# Editing a nanobody against Spiroplasma PTS fructose transporter subunit IIB

Target, PTS fructose transporter subunit IIB (possibly a single domain of it): MYERFFKKTKNIIAITACPVGVAHTYIAQDKLEIAAKNLGYNIKVESHGSIGIKGSFTATDIANADLVIIAVSAGVADLKLERFNNKPLYKKHIP

Starting nanobody, numbered sequentially along the chain: DVQLVESGGGLVQAGGSLRLSCAASGFTFSKHIIYWGRQAPGKGREWVSGIDQSGKETAYASSVKGRFTISRDNAKNTLYLQMNNLKPEDTALYYCVKRKGDDDDDRGNRQVDYYWGQGTQVTVSS

Predicted structure:
């Protein structure tokens, strides 16, 4: 009965990726972080841009995640999604 | 200190247009991605649009795409939002928004906070 009044904080990990540059990757990251804060979720973002990867997930980050979000533009390859095989995953296309 | 001062809001009939401005100070404006956000009555804050440092790359929420245009003038330290074909659901307090900290060094380490201005009210009547 009492458990209805308390929800666990949700831990989200997200990949943002754009093959042509970093600006859309960072814009998508900031959109996700603003949304997560407004909804009371914890989020960590791994950003993939033309200059490399920022914020690579640790094994602990993946283990603690309740949800994986993949926010990618067309033509993105090699996100190593097999590391998320046992996690709920939501994929969204970004421009 | 960082300051973000929005202006240009007002009351307008549906189908009308407004142009919002945000005067920025206390940081190197041209080195930062800047956003518009909004908060409608009784709702949470919503991301609306973003623009990169150069002004060449932009993004929009699906609800405003094709109607709103974000731009910046780095010489004037000013962000703009041209809002066309306004609808009653666009009624909100509109904010310019900046990520705290250094964008390049801070990416992916931790979720960081954002500066939000005081906002400018846009009211769209039917």
């Amino acid at each position: 009965m009492y458990e209805r009044f308390f929800k666990k904080t949700k831990n989200i990990i997200a990949i943002t990726a754009c093959p042509v540059g970093v600006a859309h990757t960072y814009i998508a990251q900031d959109k996700l972080e603003i949304a997560a804060k407004n909804l009371g979720y914890n989020i960590k973002v791994e950003s993939h841009g033309s200059i490399g990867i920022k914020g690579s997930f640790t094994a602990t980050d993946i283990a603690n995640a309740d949800l994986v979000i993949i926010a990618v533009s067309a033509g993105v390859a090699d996100l190593k999604l097999e590391r998320f095989n046992n996690k709920p995953l939501y994929k969204k296309h970004i421009p | 200190d960082v300051q973000l001062v929005e202006s240009g809001g007002g009351l307008v009939q549906a189908g009308g247009s407004l142009r919002l401005s945000c005067a920025a100070s206390g940081f190197t404006f041209s080195k930062h991605i800047i956003y518009w956000g909004r908060q409608a009555p009784g709702k949470g804050r919503e991301w609306v649009s973003g623009i990169d440092q150069s002004g060449k790359e932009t993004a929009y929420a699906s609800s405003v795409k094709g109607r709103f245009t974000i731009s910046r003038d780095n010489a004037k330290n000013t962000l703009y939002l041209q809002m066309n074909n306004l609808k009653p659901e666009d009624t909100a307090l509109y904010y310019c928004v900046k990520r705290k900290g250094d964008d390049d060094d801070d990416r992916g380490n931790r979720q960081v906070d954002y500066y939000w201005g005081q906002g400018t009210q846009v009211t769209v009547s039917s």

All structures and outcomes here were computed, and no affinity was measured.

## Trial 1: I51L and R99G

Modeling suggested that, with I51L and R99G, the binder lost much of its affinity, and neither new residue could be placed reliably against the target. I51 in CDR2 had made no steady contact, whereas R99 in CDR3 had formed salt bridges with D30 and E33 on a target helix. Glycine offers those acids no charge, making R99G the likelier cause, though it was not tested alone. The starting design remained the incumbent.

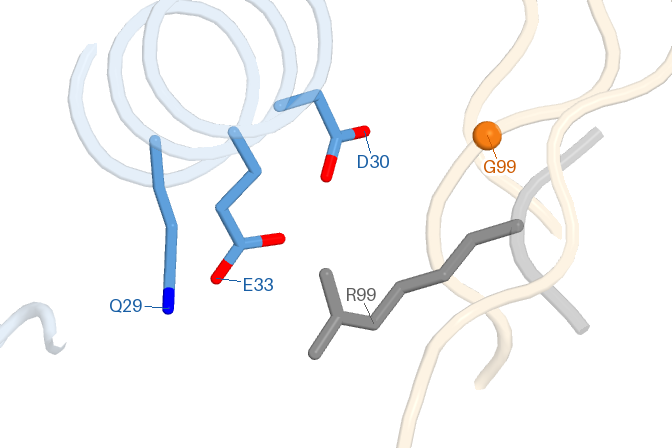
R99G near target Q29, D30 and E33, with the old side chain gray, the new one orange and target residues blue. The close-ups each come from a single predicted structure, whose polar contacts are dashed; the discussion ignores those that don't recur across predictions.

## Trial 2: D104I and D113Y

For D104I and D113Y, both in CDR3, the predicted outcome was a large loss of affinity. D104 had only grazed target Y26 and K54, but D113 had formed a salt bridge with target K37. The variant had no dependable binding pose, perhaps because neutral tyrosine could not replace that charge pairing. Both edits were dropped.

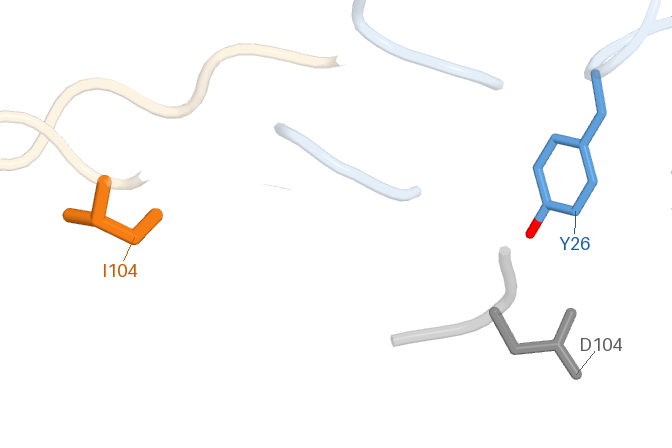
D104I near target Y26, with the variant laid onto the earlier design's pose.

## Trial 3: D104H and Y114S

Under D104H and Y114S, predicted affinity fell sharply and the binder's placement became uncertain. Unlike the peripheral D104, Y114 in CDR3 had been closely engaged, hydrogen bonding to target D30 and E33 while lying against both and I34. Serine keeps a hydroxyl but lacks the ring and its reach, which plausibly explains the loss. Neither edit was kept.

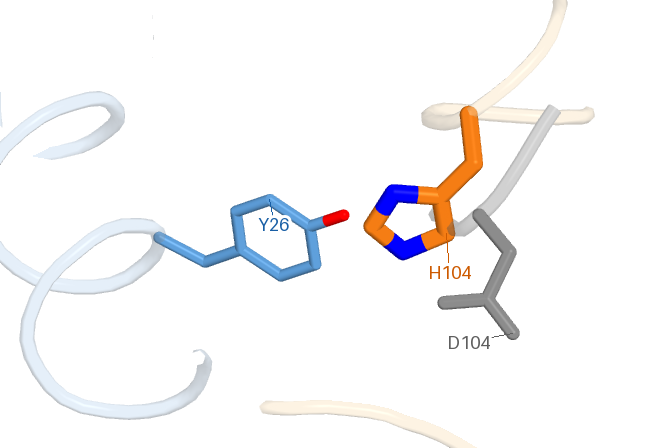
D104H near target Y26, with the variant overlaid on the earlier design's pose.

## Trial 4: V112Y

The predicted effect of V112Y was strongly unfavorable for binding. V112 in CDR3 had only brushed target E33, and the tyrosine variant yielded no trustworthy complex. Such a faint original contact did not explain so large a change. The incumbent kept its valine.

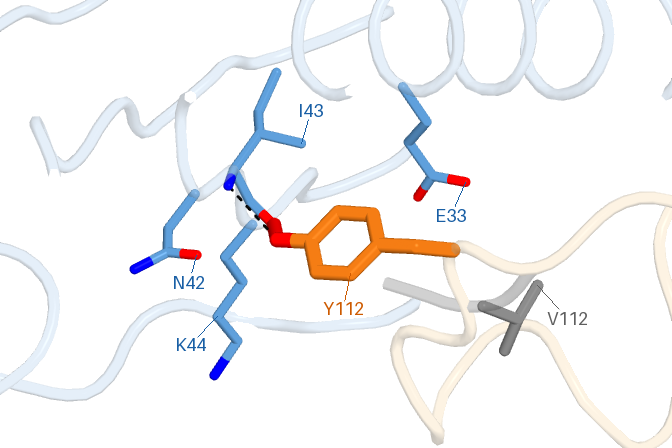
V112Y with target E33, N42, I43 and K44.

## Trial 5: I33V and R99H

Owing to I33V and R99H, the modeled complex weakened greatly, leaving no reliable pose. I33 in CDR1 had rested on target Y26 and I27, and valine is one carbon smaller. Histidine is shorter than arginine and mostly neutral, so it would be a poor partner for target D30 and E33. As in trial 1, the lost R99 charge was a reasonable suspect, and the pair was discarded.

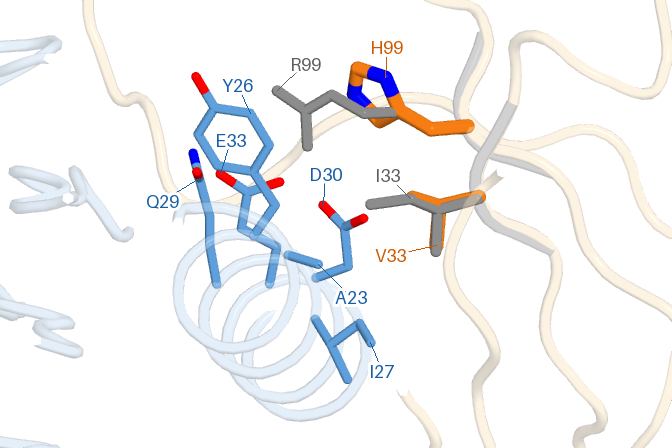
R99H and I33V, laid onto the earlier design's pose, with target A23, Y26, I27, Q29, D30 and E33.

## Trial 6: A59R and D113E

Modeling suggested that A59R and D113E cost the binder a great deal of affinity, with no clear docking position remaining. A59 in CDR2 had sat at the edge of target I27, where a long, charged arginine may fit poorly. D113E preserved the charge that had paired with target K37 but lengthened the side chain. Either edit could have been responsible, and neither was retained.

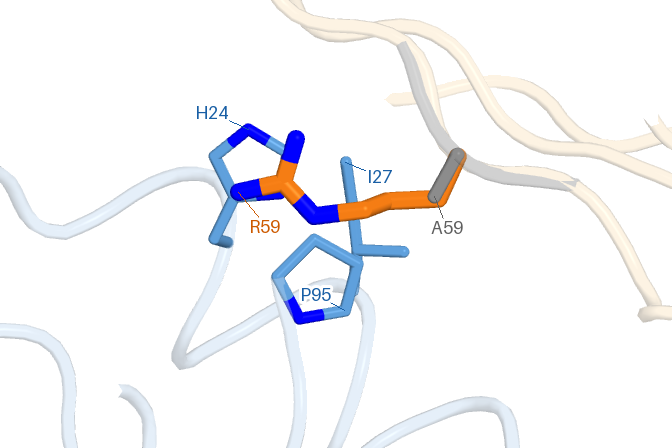
A59R near target H24, I27 and P95, with the variant placed on the earlier design's pose.

## Trial 7: E57Q and R107W

For E57Q and R107W, the prediction was a steep loss of affinity. E57 in CDR2 had lain against target A23 and H24, hydrogen bonding to H24. R107 in CDR3 had contacted target Y26 and K54, hydrogen bonded to Q29 and formed a salt bridge with D30. Glutamine removes the acid's charge, and tryptophan cannot reproduce arginine's polar network, so both could have contributed. The variant lacked a credible pose and was set aside.

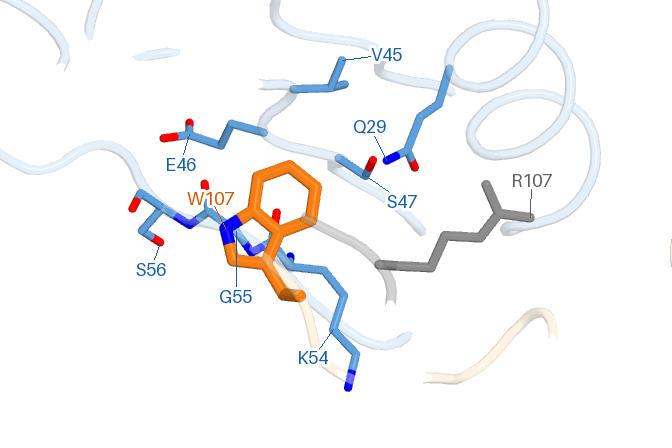
R107W, overlaid on the earlier design's pose, with target Q29, V45, E46, S47, K54, G55 and S56.

## Trial 8: Y35P and R107K

Under Y35P and R107K, computed affinity dropped far below the incumbent's, and the complex could not be modeled with confidence. Y35 in CDR1 had packed against target I27 and D30 and hydrogen bonded to D30. Proline cannot donate that bond and may distort the binder's backbone. Lysine kept the charge at 107 but lacked the guanidinium group suited to engaging target Q29 and D30 together. The starting design stayed.

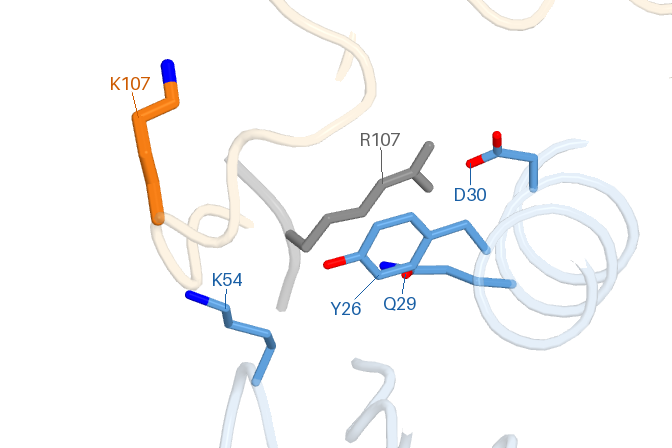
R107K near target Y26, Q29, D30 and K54, with the variant laid onto the earlier design's pose.

## Trial 9: D52G and G108E

The predicted effect of D52G and G108E was favorable for binding. G108 in CDR3 had merely skimmed K54 and G55 in a target loop, whereas E108 lay against K54 and formed a salt bridge with it. In CDR2, D52 had pressed on target A23, while G52 only grazed A23 and I27, and binder I33 now reached A23.

The new charge pair may have helped, as may removing an acid from a nonpolar patch, but their shares could not be separated. This variant became the incumbent.

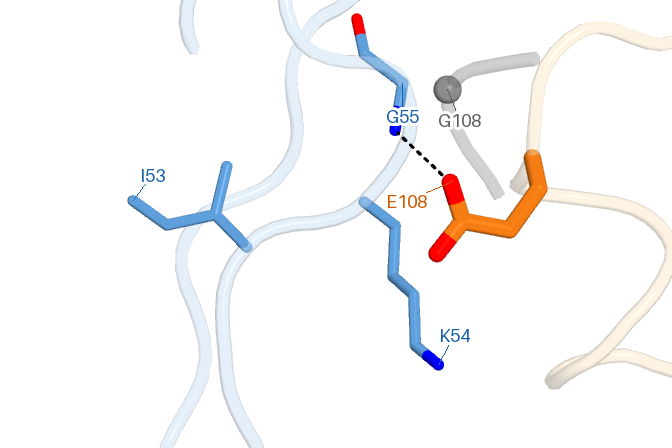
G108E with target I53, K54 and G55, the old binder laid onto the new pose.

## Trial 10: E57D and R107K

Owing to E57D and R107K, the predicted complex weakened severely and lost its well-defined pose. In the incumbent, E57 rested on target A23 and H24, while R107 lay against Y26, Q29 and K54 and kept its bonds to Q29 and D30. Both edits conserved charge, suggesting that length or shape mattered at one or both positions. Neither was carried forward.

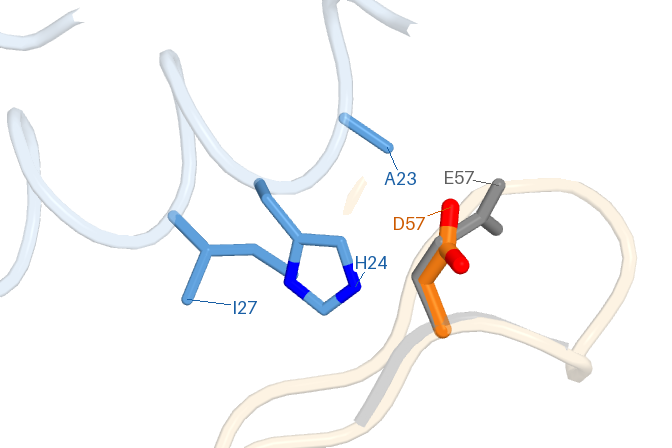
E57D near target A23, H24 and I27, with the variant overlaid on the earlier design's pose.

## Trial 11: Y35R

Modeling suggested that Y35R alone stripped away much of the binder's affinity, leaving its placement unresolved. Arginine might seem a natural partner for target D30, but binder R99 and R107 already served that acid. Another positive charge may have crowded them, and a flexible chain may have fitted target I27 less well than a ring. Y35 stayed.

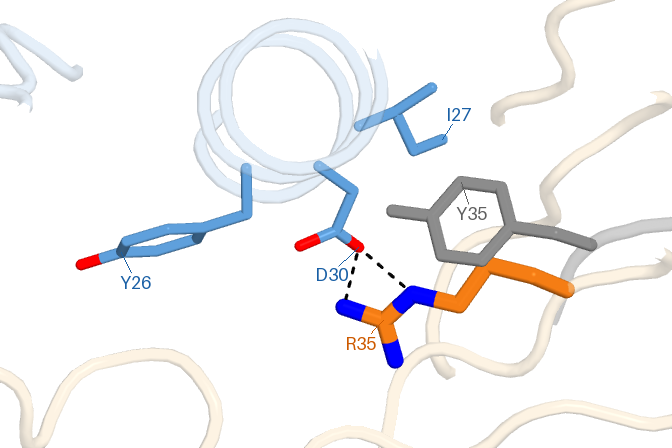
Y35R with target Y26, I27 and D30.

## Trial 12: I33V and E108D

For I33V and E108D, the predicted outcome was a loss of affinity. V33 still met target Y26 and I27 but no longer reached A23. D108 made no steady contact, giving up both the packing and the salt bridge with target K54. Binder Y35 gained a hydrogen bond to the backbone of target Y26, which apparently did not compensate. Both shorter side chains seemed to lack reach, and the incumbent stood.

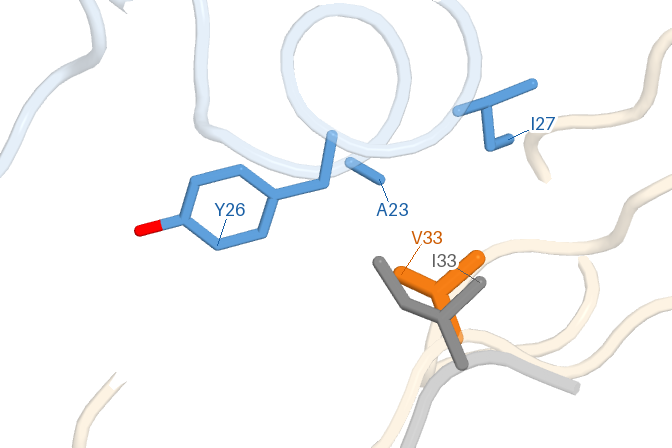
I33V with target A23, Y26 and I27.

## Trial 13: T58I and N109A

Under T58I and N109A, predicted affinity moved downward. T58 in CDR2 had made only glancing contact with target H24, whereas I58 hydrogen bonded to it through the binder's backbone. Position 109 in CDR3 had no steady target contact before or after. These contacts did not account for the decline, and both edits were dropped.

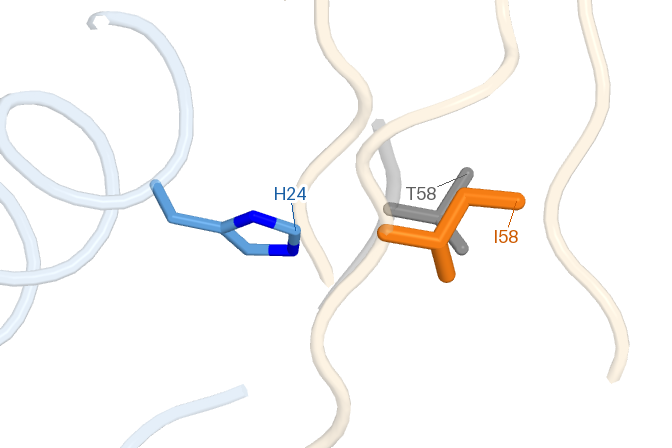
T58I beside target H24.

## Trial 14: E57Y

The computed effect of E57Y was very unfavorable for binding, and no convincing pose emerged. E57 had fitted against target A23 and H24. Tyrosine, glutamine and aspartate had now all appeared here in poorly faring variants, suggesting that glutamate's combination of length and charge suited the site, although only tyrosine was tested alone. E57 was retained.

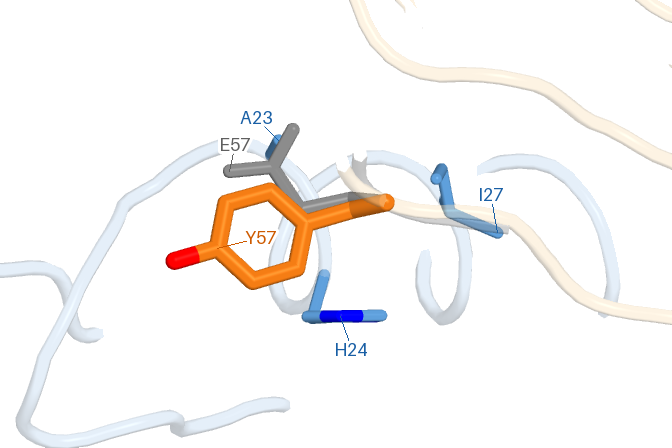
E57Y near target A23, H24 and I27, with the variant placed on the earlier design's pose.

## Trial 15: A59W

Owing to A59W, the modeled complex became far weaker, with no secure binding position. A59 had only lightly touched target I27, which might have suggested room for a larger hydrophobic group. Together with the arginine in trial 6, this result instead pointed to a position that tolerated bulk poorly. Alanine stayed.

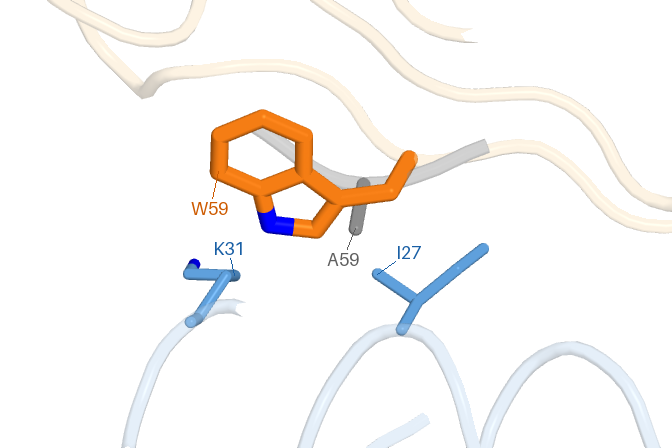
A59W with target I27 and K31.

## Trial 16: V112Y

Modeling suggested that, with V112Y, the binder gained affinity. V112 in the incumbent lay against target E33, and Y112 kept that contact while extending to I43 on a target strand, plausibly burying more nonpolar surface.

The same edit had fared badly in trial 4, before D52G and G108E were present. Its predicted value thus depended on the background, perhaps because those edits settled CDR3 in a position that accommodated the ring. This variant became the incumbent.

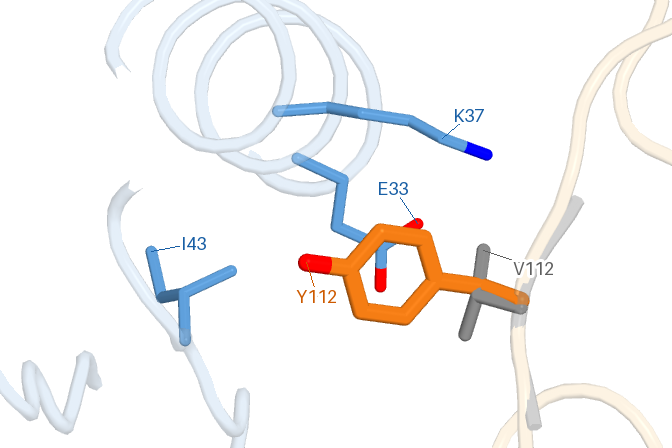
V112Y with target E33, K37 and I43.

## Trial 17: Y35H and D104A

For Y35H and D104A, the predicted outcome was a gain of affinity. H35 preserved tyrosine's packing against target I27 and D30 and its hydrogen bond to D30. Unlike proline or arginine, histidine offers an aromatic ring that can also donate such a bond. D104 had no steady contact in the incumbent, and A104 just brushed target I51. These small differences did not clearly explain the gain or assign it to either edit. Both were kept.

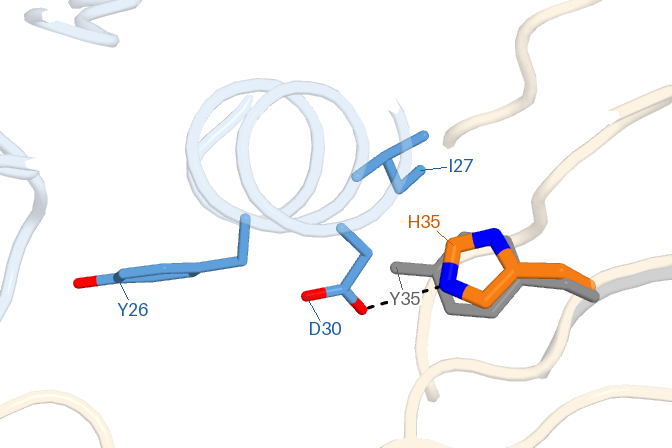
Y35H with target Y26, I27 and D30.

## The resulting design

The best design came from trial 17 and carried Y35H, D52G, D104A, G108E and V112Y. It had a confidently modeled interface and was predicted to bind far better than the start.

Final sequence: DVQLVESGGGLVQAGGSLRLSCAASGFTFSKHIIHWGRQAPGKGREWVSGIGQSGKETAYASSVKGRFTISRDNAKNTLYLQMNNLKPEDTALYYCVKRKGDDADDRENRQYDYYWGQGTQVTVSS

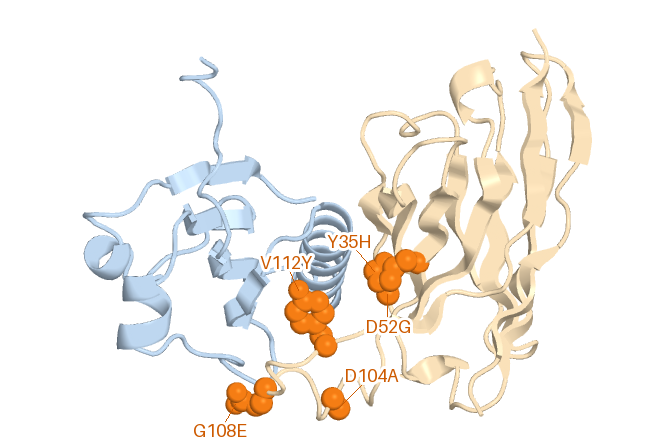
The whole final complex, with the target pale blue, the binder pale orange and side chains that differ from the start as orange spheres.

## What this target wants from a binder

The predictions favored a binder built around the target helix running from A23 to N38. Its acidic D30 and E33 were served by binder R99, R107 and Y114, with a hydrogen-bonding ring, histidine or tyrosine, at 35. Target K37 paired with binder D113. Binder I33 covered target Y26 and I27, E57 met A23 and H24, and the unedited framework residues W47 and W116 covered I34.

Beyond the helix, the favored design placed Y112 against target I43 and E108 against target K54. In the final model, E108 hydrogen bonded to the backbone of target G55 and no longer showed its salt bridge. The unedited binder R110 also reached that loop and paired with target D61, despite lying near the like-charged K44. Binder positions 52, 59 and 104 held small residues.

The predictions argued against bulk at binder position 59, arginine at 35 and tyrosine at 57. Less conclusively, because the edits came in pairs, they disfavored proline at 35, shortening I33 or E108, and replacing R99, R107, D113 or Y114, even where charge was conserved. They favored tyrosine at 112 only once D52G and G108E were in place.